# Substitutions in a minibinder against ExbD

The target is the biopolymer transporter ExbD from Chloroflexota, or possibly one domain of it: MMSNNPDDFRIQSFDTPKLYELRVDGRLGRESASWFEDMTLTVDESTSPVQTVIQGHIRDEAALYGLISRIRDLGLTLLSVNRVEKEEDS

The starting design is an 89-residue minibinder: SEELRRRYRRYVEELKAYLRENAGPDAERAVRYVEELEALGDPDPWTLVVTIAIAQIVVEGGDEESRAAGVNLYRYLLEDVRARKAAAQ

Computed backbone of the complex, before any changes:
């Protein structure tokens, strides 16, 4: 049993990467891309003050928490985290 | 801020209600993680934002994957806050 912690929830949460959108306060320059490997950074100027949107596929919740923690360690102000849903009508 | 704290309380209660209805036999354990974080008290602004974000992921995602991910994220946050409080002793 590789993971036998009784507090772990194992209800298929780790099957596939999911697309997430994180928003931070302020404008991040192109140099910031190196802080967020495999993510796309876009400045949203429709907000006041402006925000930077960080978007990409995240493998699992441990990776997501690592990213959230990195934002704190860099001194950035996290505003929101959302999973991006793909809407499909048949 | 007062608005941030109101959002925190609202989203936490929505999360607990959702977990009670959807976590099945694990419902009480899932809610216990949320309540343990609340019991540590006086969350700093970072903790408030992260708590709200996790609750939104679970409630707005509305599926088993989002629920499981969110509960594990709350556990990571709880462990993090406990470790920081212990280090401040």
């Amino acid at each position: 049993m590789m993971s036998n912690n009784p507090d772990d929830f194992r209800i298929q949460s780790f099957d596939t990467p999911k697309l997430y959108e994180l928003r931070v306060d302020g404008r991040l320059g192109r140099e910031s891309a190196s802080w967020f490997e495999d993510m796309t950074l876009t400045v949203d100027e429709s907000t006041s003050p402006v925000q930077t949107v960080i978007q990409g596929h995240i493998r699992d919740e441990a990776a997501l928490y690592g990213l959230i923690s990195r934002i704190r360690d860099l001194g950035l102000t996290l505003l929101s985290v959302n999973r991006v849903e793909k809407e499909e009508d048949s | 801020s007062e608005e941030l704290r109101r959002r925190y309380r609202r989203y936490v209660e929505e999360l607990k209600a959702y977990l009670r209805e959807n976590a099945g036999p694990d419902a009480e354990r899932a809610v216990r993680y949320v309540e343990e974080l609340e019991a540590l008290g006086d969350p700093d602004p970072w903790t408030l934002v992260v708590t709200i974000a996790i609750a939104q992921i679970v409630v707005e995602g509305g599926d088993e994957e989002s629920r499981a991910a969110g509960v594990n994220l709350y556990r990571y946050l709880l462990e993090d806050v406990r470790a920081r409080k212990a280090a401040a002793q």

The site includes a helical face of the target (E61, A62, L64, Y65, I68, S69, R72), strand residues (K18, Y20, L79 through R83) and loop residues (F14, D15, T16, L78). It offers hydrophobic surface alongside charged groups, and the binder meets it with helices 3 and 4.

All structures and binding outcomes here are computational estimates, with no experimental measurement behind them. Each step alters the incumbent, the best design so far, and is compared with it. Residues belong to the binder unless marked as the target's.

## Step 1

I57, in helix 3, rests against target Y20. What does I to V at position 57 do?

Result: The predicted loss is large, and the starting design stays. V57 only grazes target Y20, suggesting that this contact needs the reach of isoleucine's extra carbon.

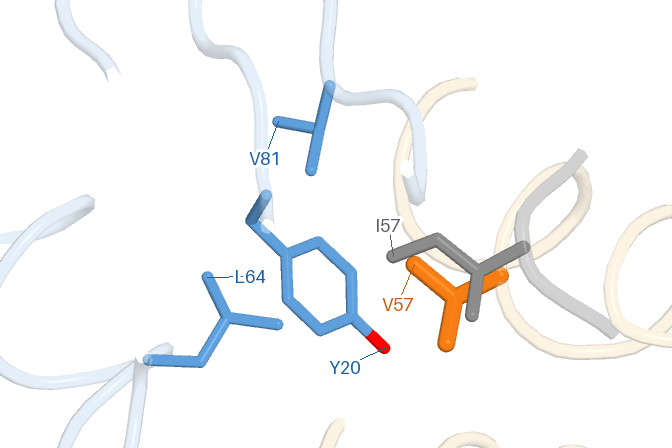
I to V at position 57, with the old side chain gray, the new one orange, and target Y20, L64 and V81 blue. Dashes in these pictures mark polar contacts in a single prediction; only those that persist from model to model count as bonds in the text.

## Step 2

In helix 4, L77 lies against target Y65, and R84 against the like-charged target R72. How does L to I at position 77 fare with R to Q at position 84?

Result: The pair is predicted to weaken binding greatly and is dropped. No reliable bound arrangement emerges, so contacts cannot show which substitution is responsible.

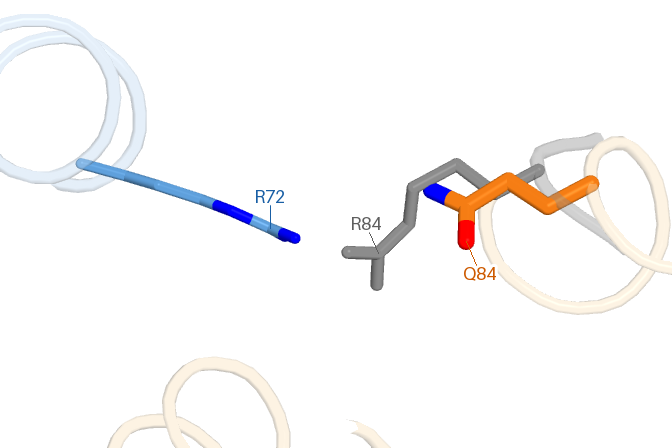
R to Q at position 84, with target R72.

## Step 3

The loop residue D63 brushes target R83. What follows from D to E at position 63?

Result: Predicted binding is about unchanged, and the incumbent stays. E63 has no lasting target contact, while W46 gains a hydrogen bond to the backbone of target I68. The original contact probably contributes little.

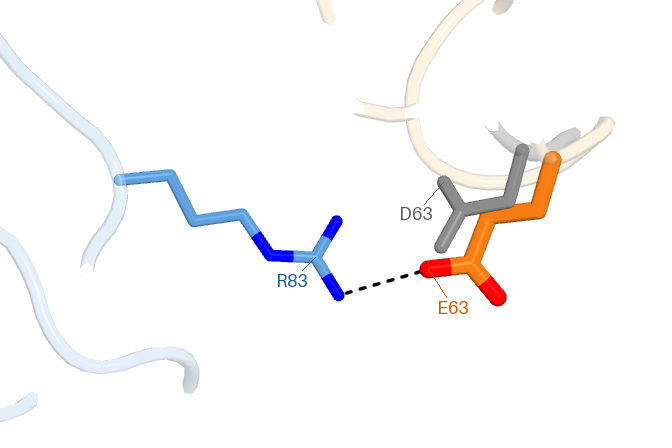
D to E at position 63, with target R83.

## Step 4

V49, in helix 3, nestles against target L78 and L79. What is the effect of V to A at position 49?

Result: The variant is inferior by the score and is set aside. A49 only skims target L78. Elsewhere, I57 gains target V81, and L73 trades target E61 for target L64. These adjustments apparently cannot replace valine's hydrophobic packing.

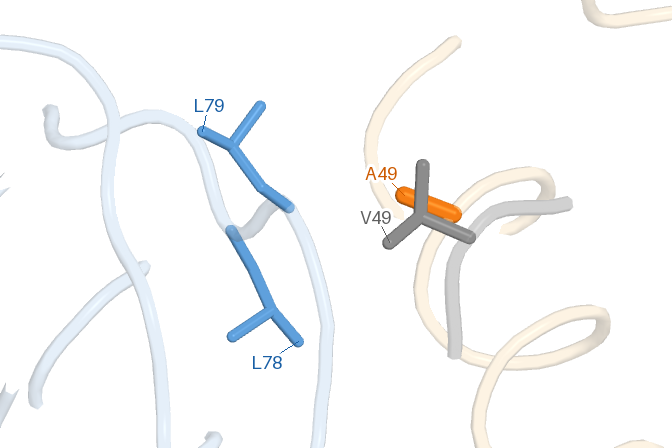
V to A at position 49, with target L78 and L79.

## Step 5

Y76, in helix 4, spans target E61, A62 and Y65. What happens with Y to R at position 76?

Result: The two designs are roughly level by the score, and Y76 stays. R76 meets target A62 and Y65 but no longer packs against target E61. Its long chain and flat charged end may stand in for the ring.

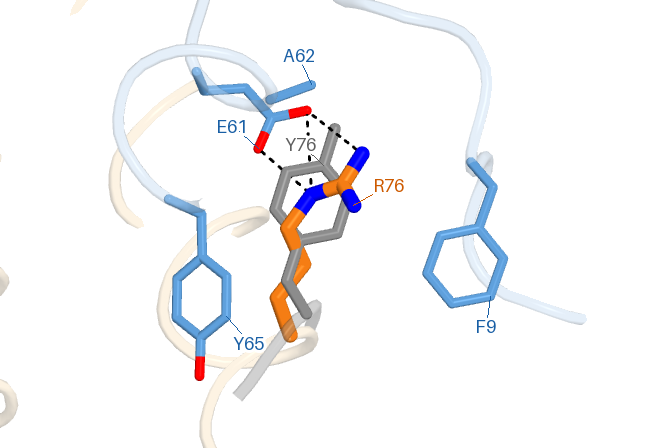
Y to R at position 76, with target F9, E61, A62 and Y65.

## Step 6

G41 sits in a loop, with no persistent target contact. How does G to E at position 41 fare?

Result: It is predicted to strengthen binding, and the variant becomes the incumbent. E41 does not engage the target either, so contacts do not explain the gain. Replacing glycine might make the loop less flexible.

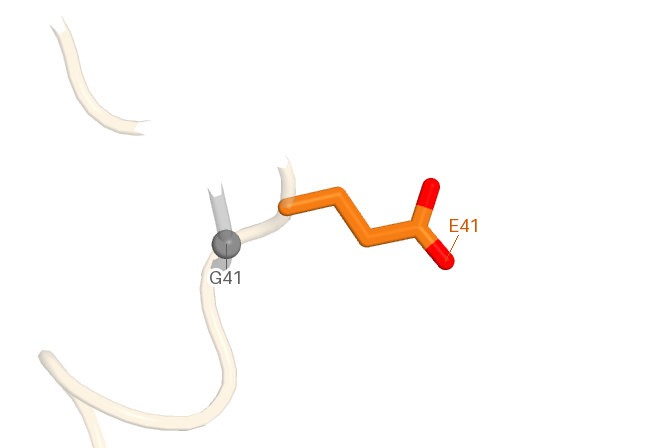
G to E at position 41, with the old binder overlaid on the new pose and no target residue near enough to draw.

## Step 7

V12, in helix 1, has no regular partner on the target. What does V to N at position 12 do?

Result: A predicted loss leaves V12 in place. N12 also lacks a target partner, but the binder shifts its position. Polar asparagine, a poor helix former, may disturb the binder's own packing.

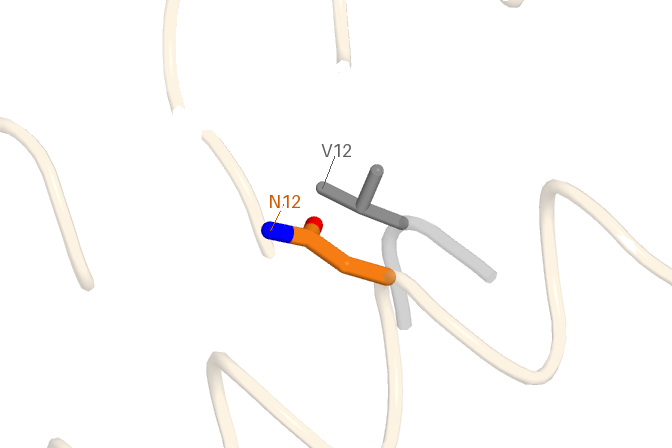
V to N at position 12, with no target residue close enough to show.

## Step 8

L77 and D80 both lie against target Y65. D80 also hydrogen-bonds to it and forms a salt bridge with target R72. What comes of L to I at position 77 with D to I at position 80?

Result: The pair is predicted to impair binding severely and is discarded. No dependable pose is found. Isoleucine cannot make aspartate's polar bonds, a plausible cost, though neither substitution is isolated here.

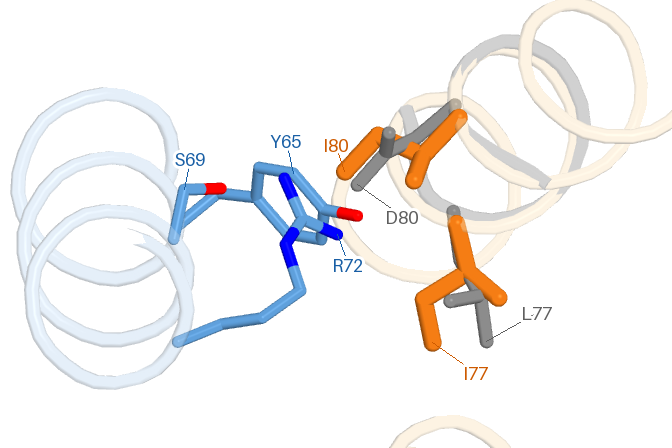
D to I at position 80 and L to I at position 77, overlaid on the earlier design's pose, with target Y65, S69 and R72.

## Step 9

R67, in helix 4, has no stable target contact, while L77 touches target Y65. How does R to K at position 67 fare with L to I at position 77?

Result: This variant is far inferior by the score, and the incumbent stays. The binder cannot be placed with confidence. Since lysine preserves the charge, suspicion falls on isoleucine, whose branching near the backbone suits helices less well than leucine's shape.

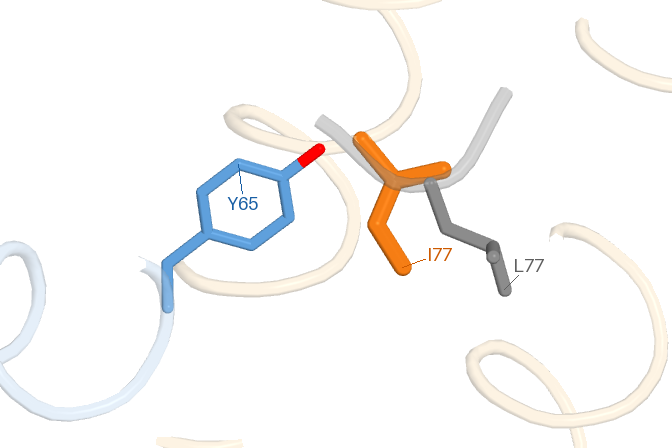
L to I at position 77, with target Y65.

## Step 10

From the same contacts, what happens when R to L at position 67 accompanies L to I at position 77?

Result: Binding is predicted to weaken, so neither is kept. I77 meets target Y65 in a shifted pose, and L67 has no lasting target contact. S66 gains a hydrogen bond to target R83, and R84 a salt bridge to target D73. The loss is milder than in step 9, perhaps because leucine at 67 supports the helix better than lysine.

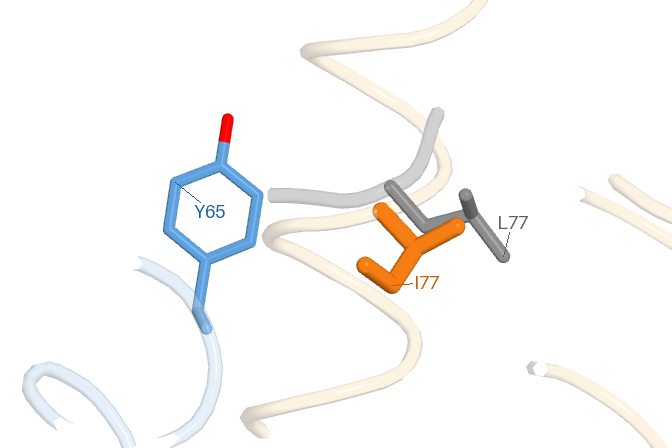
Target Y65 beside the L to I substitution at position 77.

## Step 11

Neither R5 in helix 1 nor Y74 in helix 4 consistently touches the target. What do R to L at position 5 and Y to L at position 74 do together?

Result: They bring a predicted gain, and both join E41 in the new incumbent. Neither leucine engages the target, leaving the gain unexplained by contacts. Better packing within the binder is possible, but neither substitution can be credited alone.

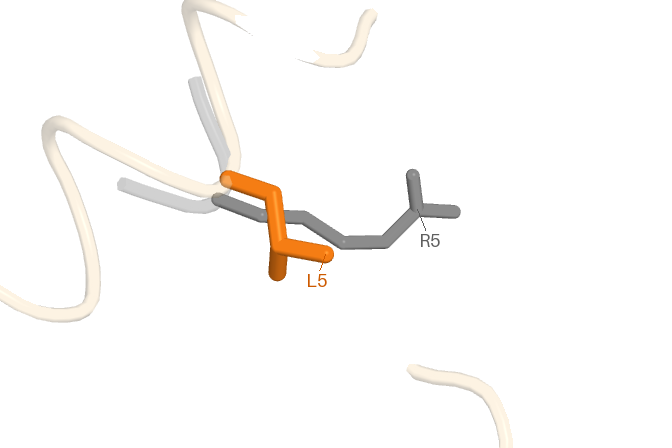
R to L at position 5, with no target residue near enough to draw.

## Step 12

R84 lies against target R72, bringing positive charges together. What does R to Q at position 84 do alone?

Result: There is no clear predicted change, and R84 stays. Q84 just brushes target R72, and L73 gains target L64. Reduced repulsion may offset lost packing. Although the incumbent has since changed, this points toward position 77 as the problem in step 2.

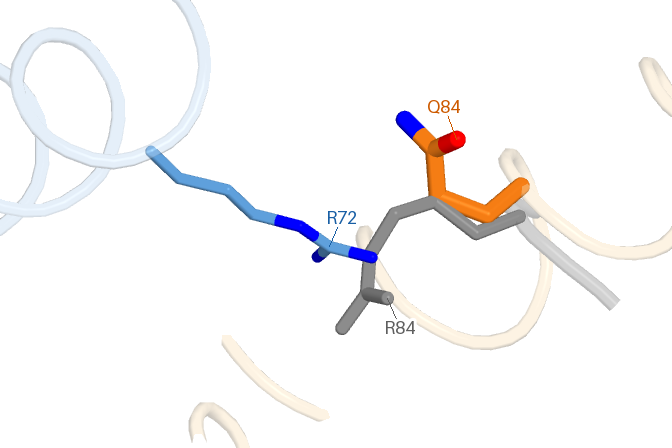
Target R72 beside the R to Q substitution at position 84.

## Step 13

E60, in helix 3, sits near the like-charged target E85, and L77 now only grazes target Y65. How does E to T at position 60 fare with L to A at position 77?

Result: A large predicted loss rules the pair out. T60 lightly touches target N82 and R83, and A77 grazes target Y65. Q56 gives up its hydrogen bond to target N82, instead meeting target S80 and bonding to the backbone of target V81, a residue I57 now contacts too. Either this rearrangement or the loss of leucine's bulk could be responsible.

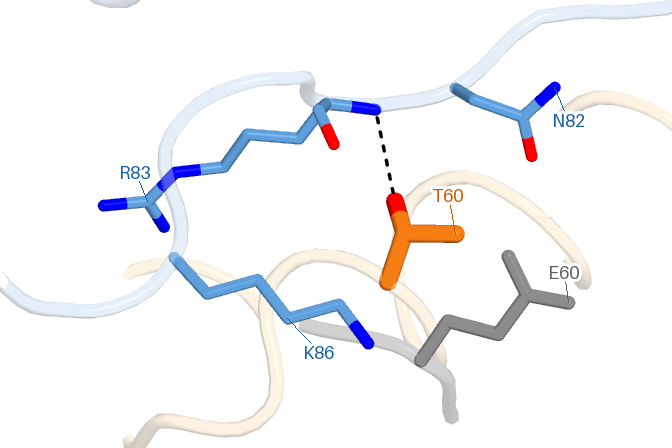
E to T at position 60, with the old binder overlaid on the new pose and target N82, R83 and K86.

## Step 14

A53, in helix 3, sits against target V81. What follows from A to L at position 53?

Result: It is predicted to impair binding and is not kept. L53 reaches target L78 and S80 instead. V49 loses target L78, Q56 its hydrogen bond to target N82, and I57 its contact with target Y20. E65 gains salt bridges to target K18 and R83, and L73 gains target L64, but the added bulk seems to displace more useful contacts along helix 3.

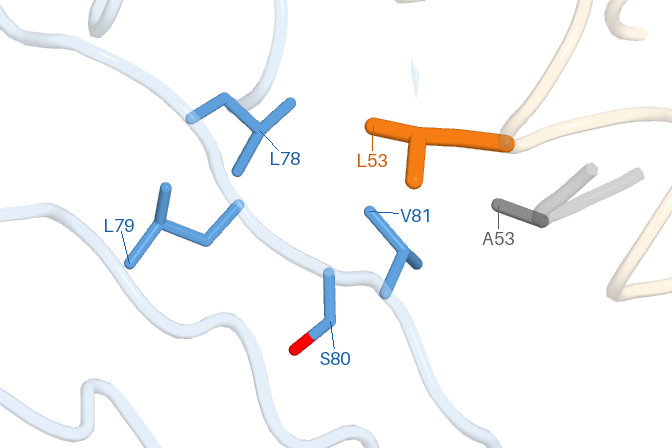
A to L at position 53, with target L78, L79, S80 and V81.

## Step 15

Y76 still covers target E61, A62 and Y65. What does Y to Q at position 76 do?

Result: Binding is predicted to weaken sharply, so tyrosine stays. No trustworthy pose emerges. Since arginine is tolerated here, glutamine may be too small to cover this patch.

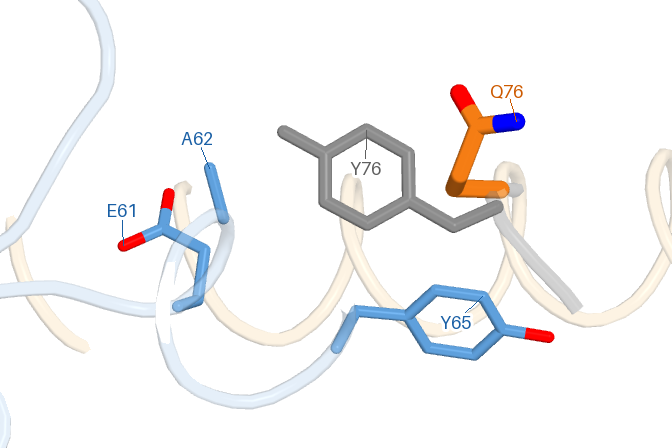
Y to Q at position 76, overlaid on the earlier design's pose, with target E61, A62 and Y65.

## Step 16

The methyl group of A53 contacts target V81. What is the effect of A to G at position 53?

Result: The variant is superior by the score and becomes the incumbent. G53 only skims target V81, and A69 loses target F14, while E65 gains a salt bridge to target K18 and L73 reaches target L64. Both gains also appear with leucine, so they cannot alone explain the outcome. Glycine may allow them without crowding its neighbors in helix 3.

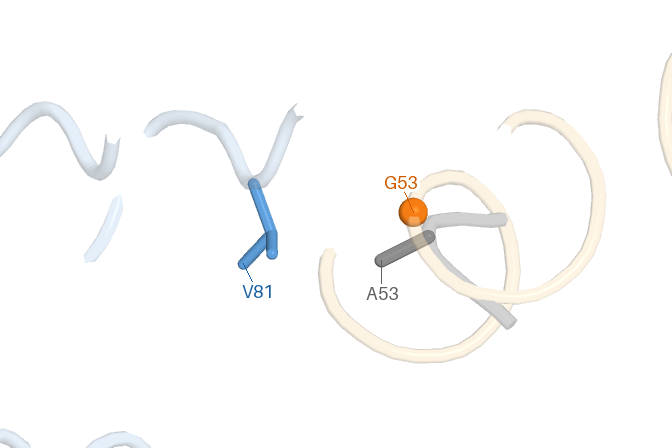
A to G at position 53, with target V81.

## The final design and what the target favors

The best design overall is the variant from step 16: SEELLRRYRRYVEELKAYLRENAGPDAERAVRYVEELEALEDPDPWTLVVTIGIAQIVVEGGDEESRAAGVNLLRYLLEDVRARKAAAQ

It carries R to L at position 5, G to E at position 41, A to G at position 53 and Y to L at position 74, for a large predicted gain over the start, and its modelled interface is confident.

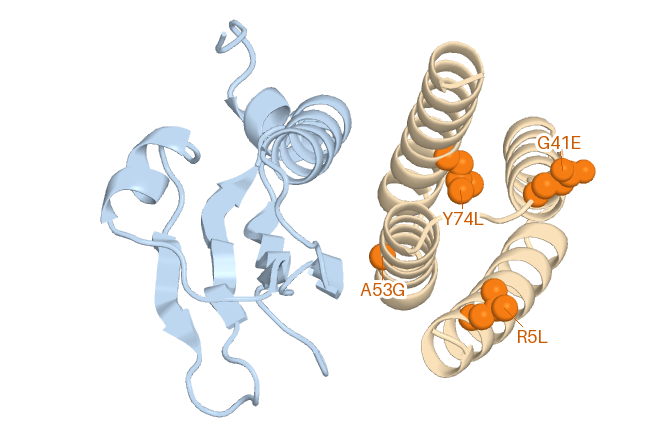
The final complex, with the target pale blue, the binder pale orange and side chains that differ from the start as orange spheres.

Along helix 3, the predictions favor hydrophobic side chains with enough reach: V49 against target L78 and L79, and I57 against target Y20. Between them, position 53 does best as glycine. W46 and V50 cover target I68 and Q56 hydrogen-bonds to target N82, though these positions are untested.

Along helix 4, they favor a large side chain at 76, tyrosine or arginine, over target A62 and Y65. Leucine appears preferable at 77, although it is never changed alone. The model also has L73 on the target helix, with polar links from E65 to target K18, S66 to target R83, N72 to target E61, and D80 to target Y65 and R72.

The predictions argue against shortening 49 or 57, leucine at 53, glutamine at 76 and asparagine at 12. Positions outside the interface also deserve attention, since the predictions favor glutamate at 41 and the paired leucines at 5 and 74.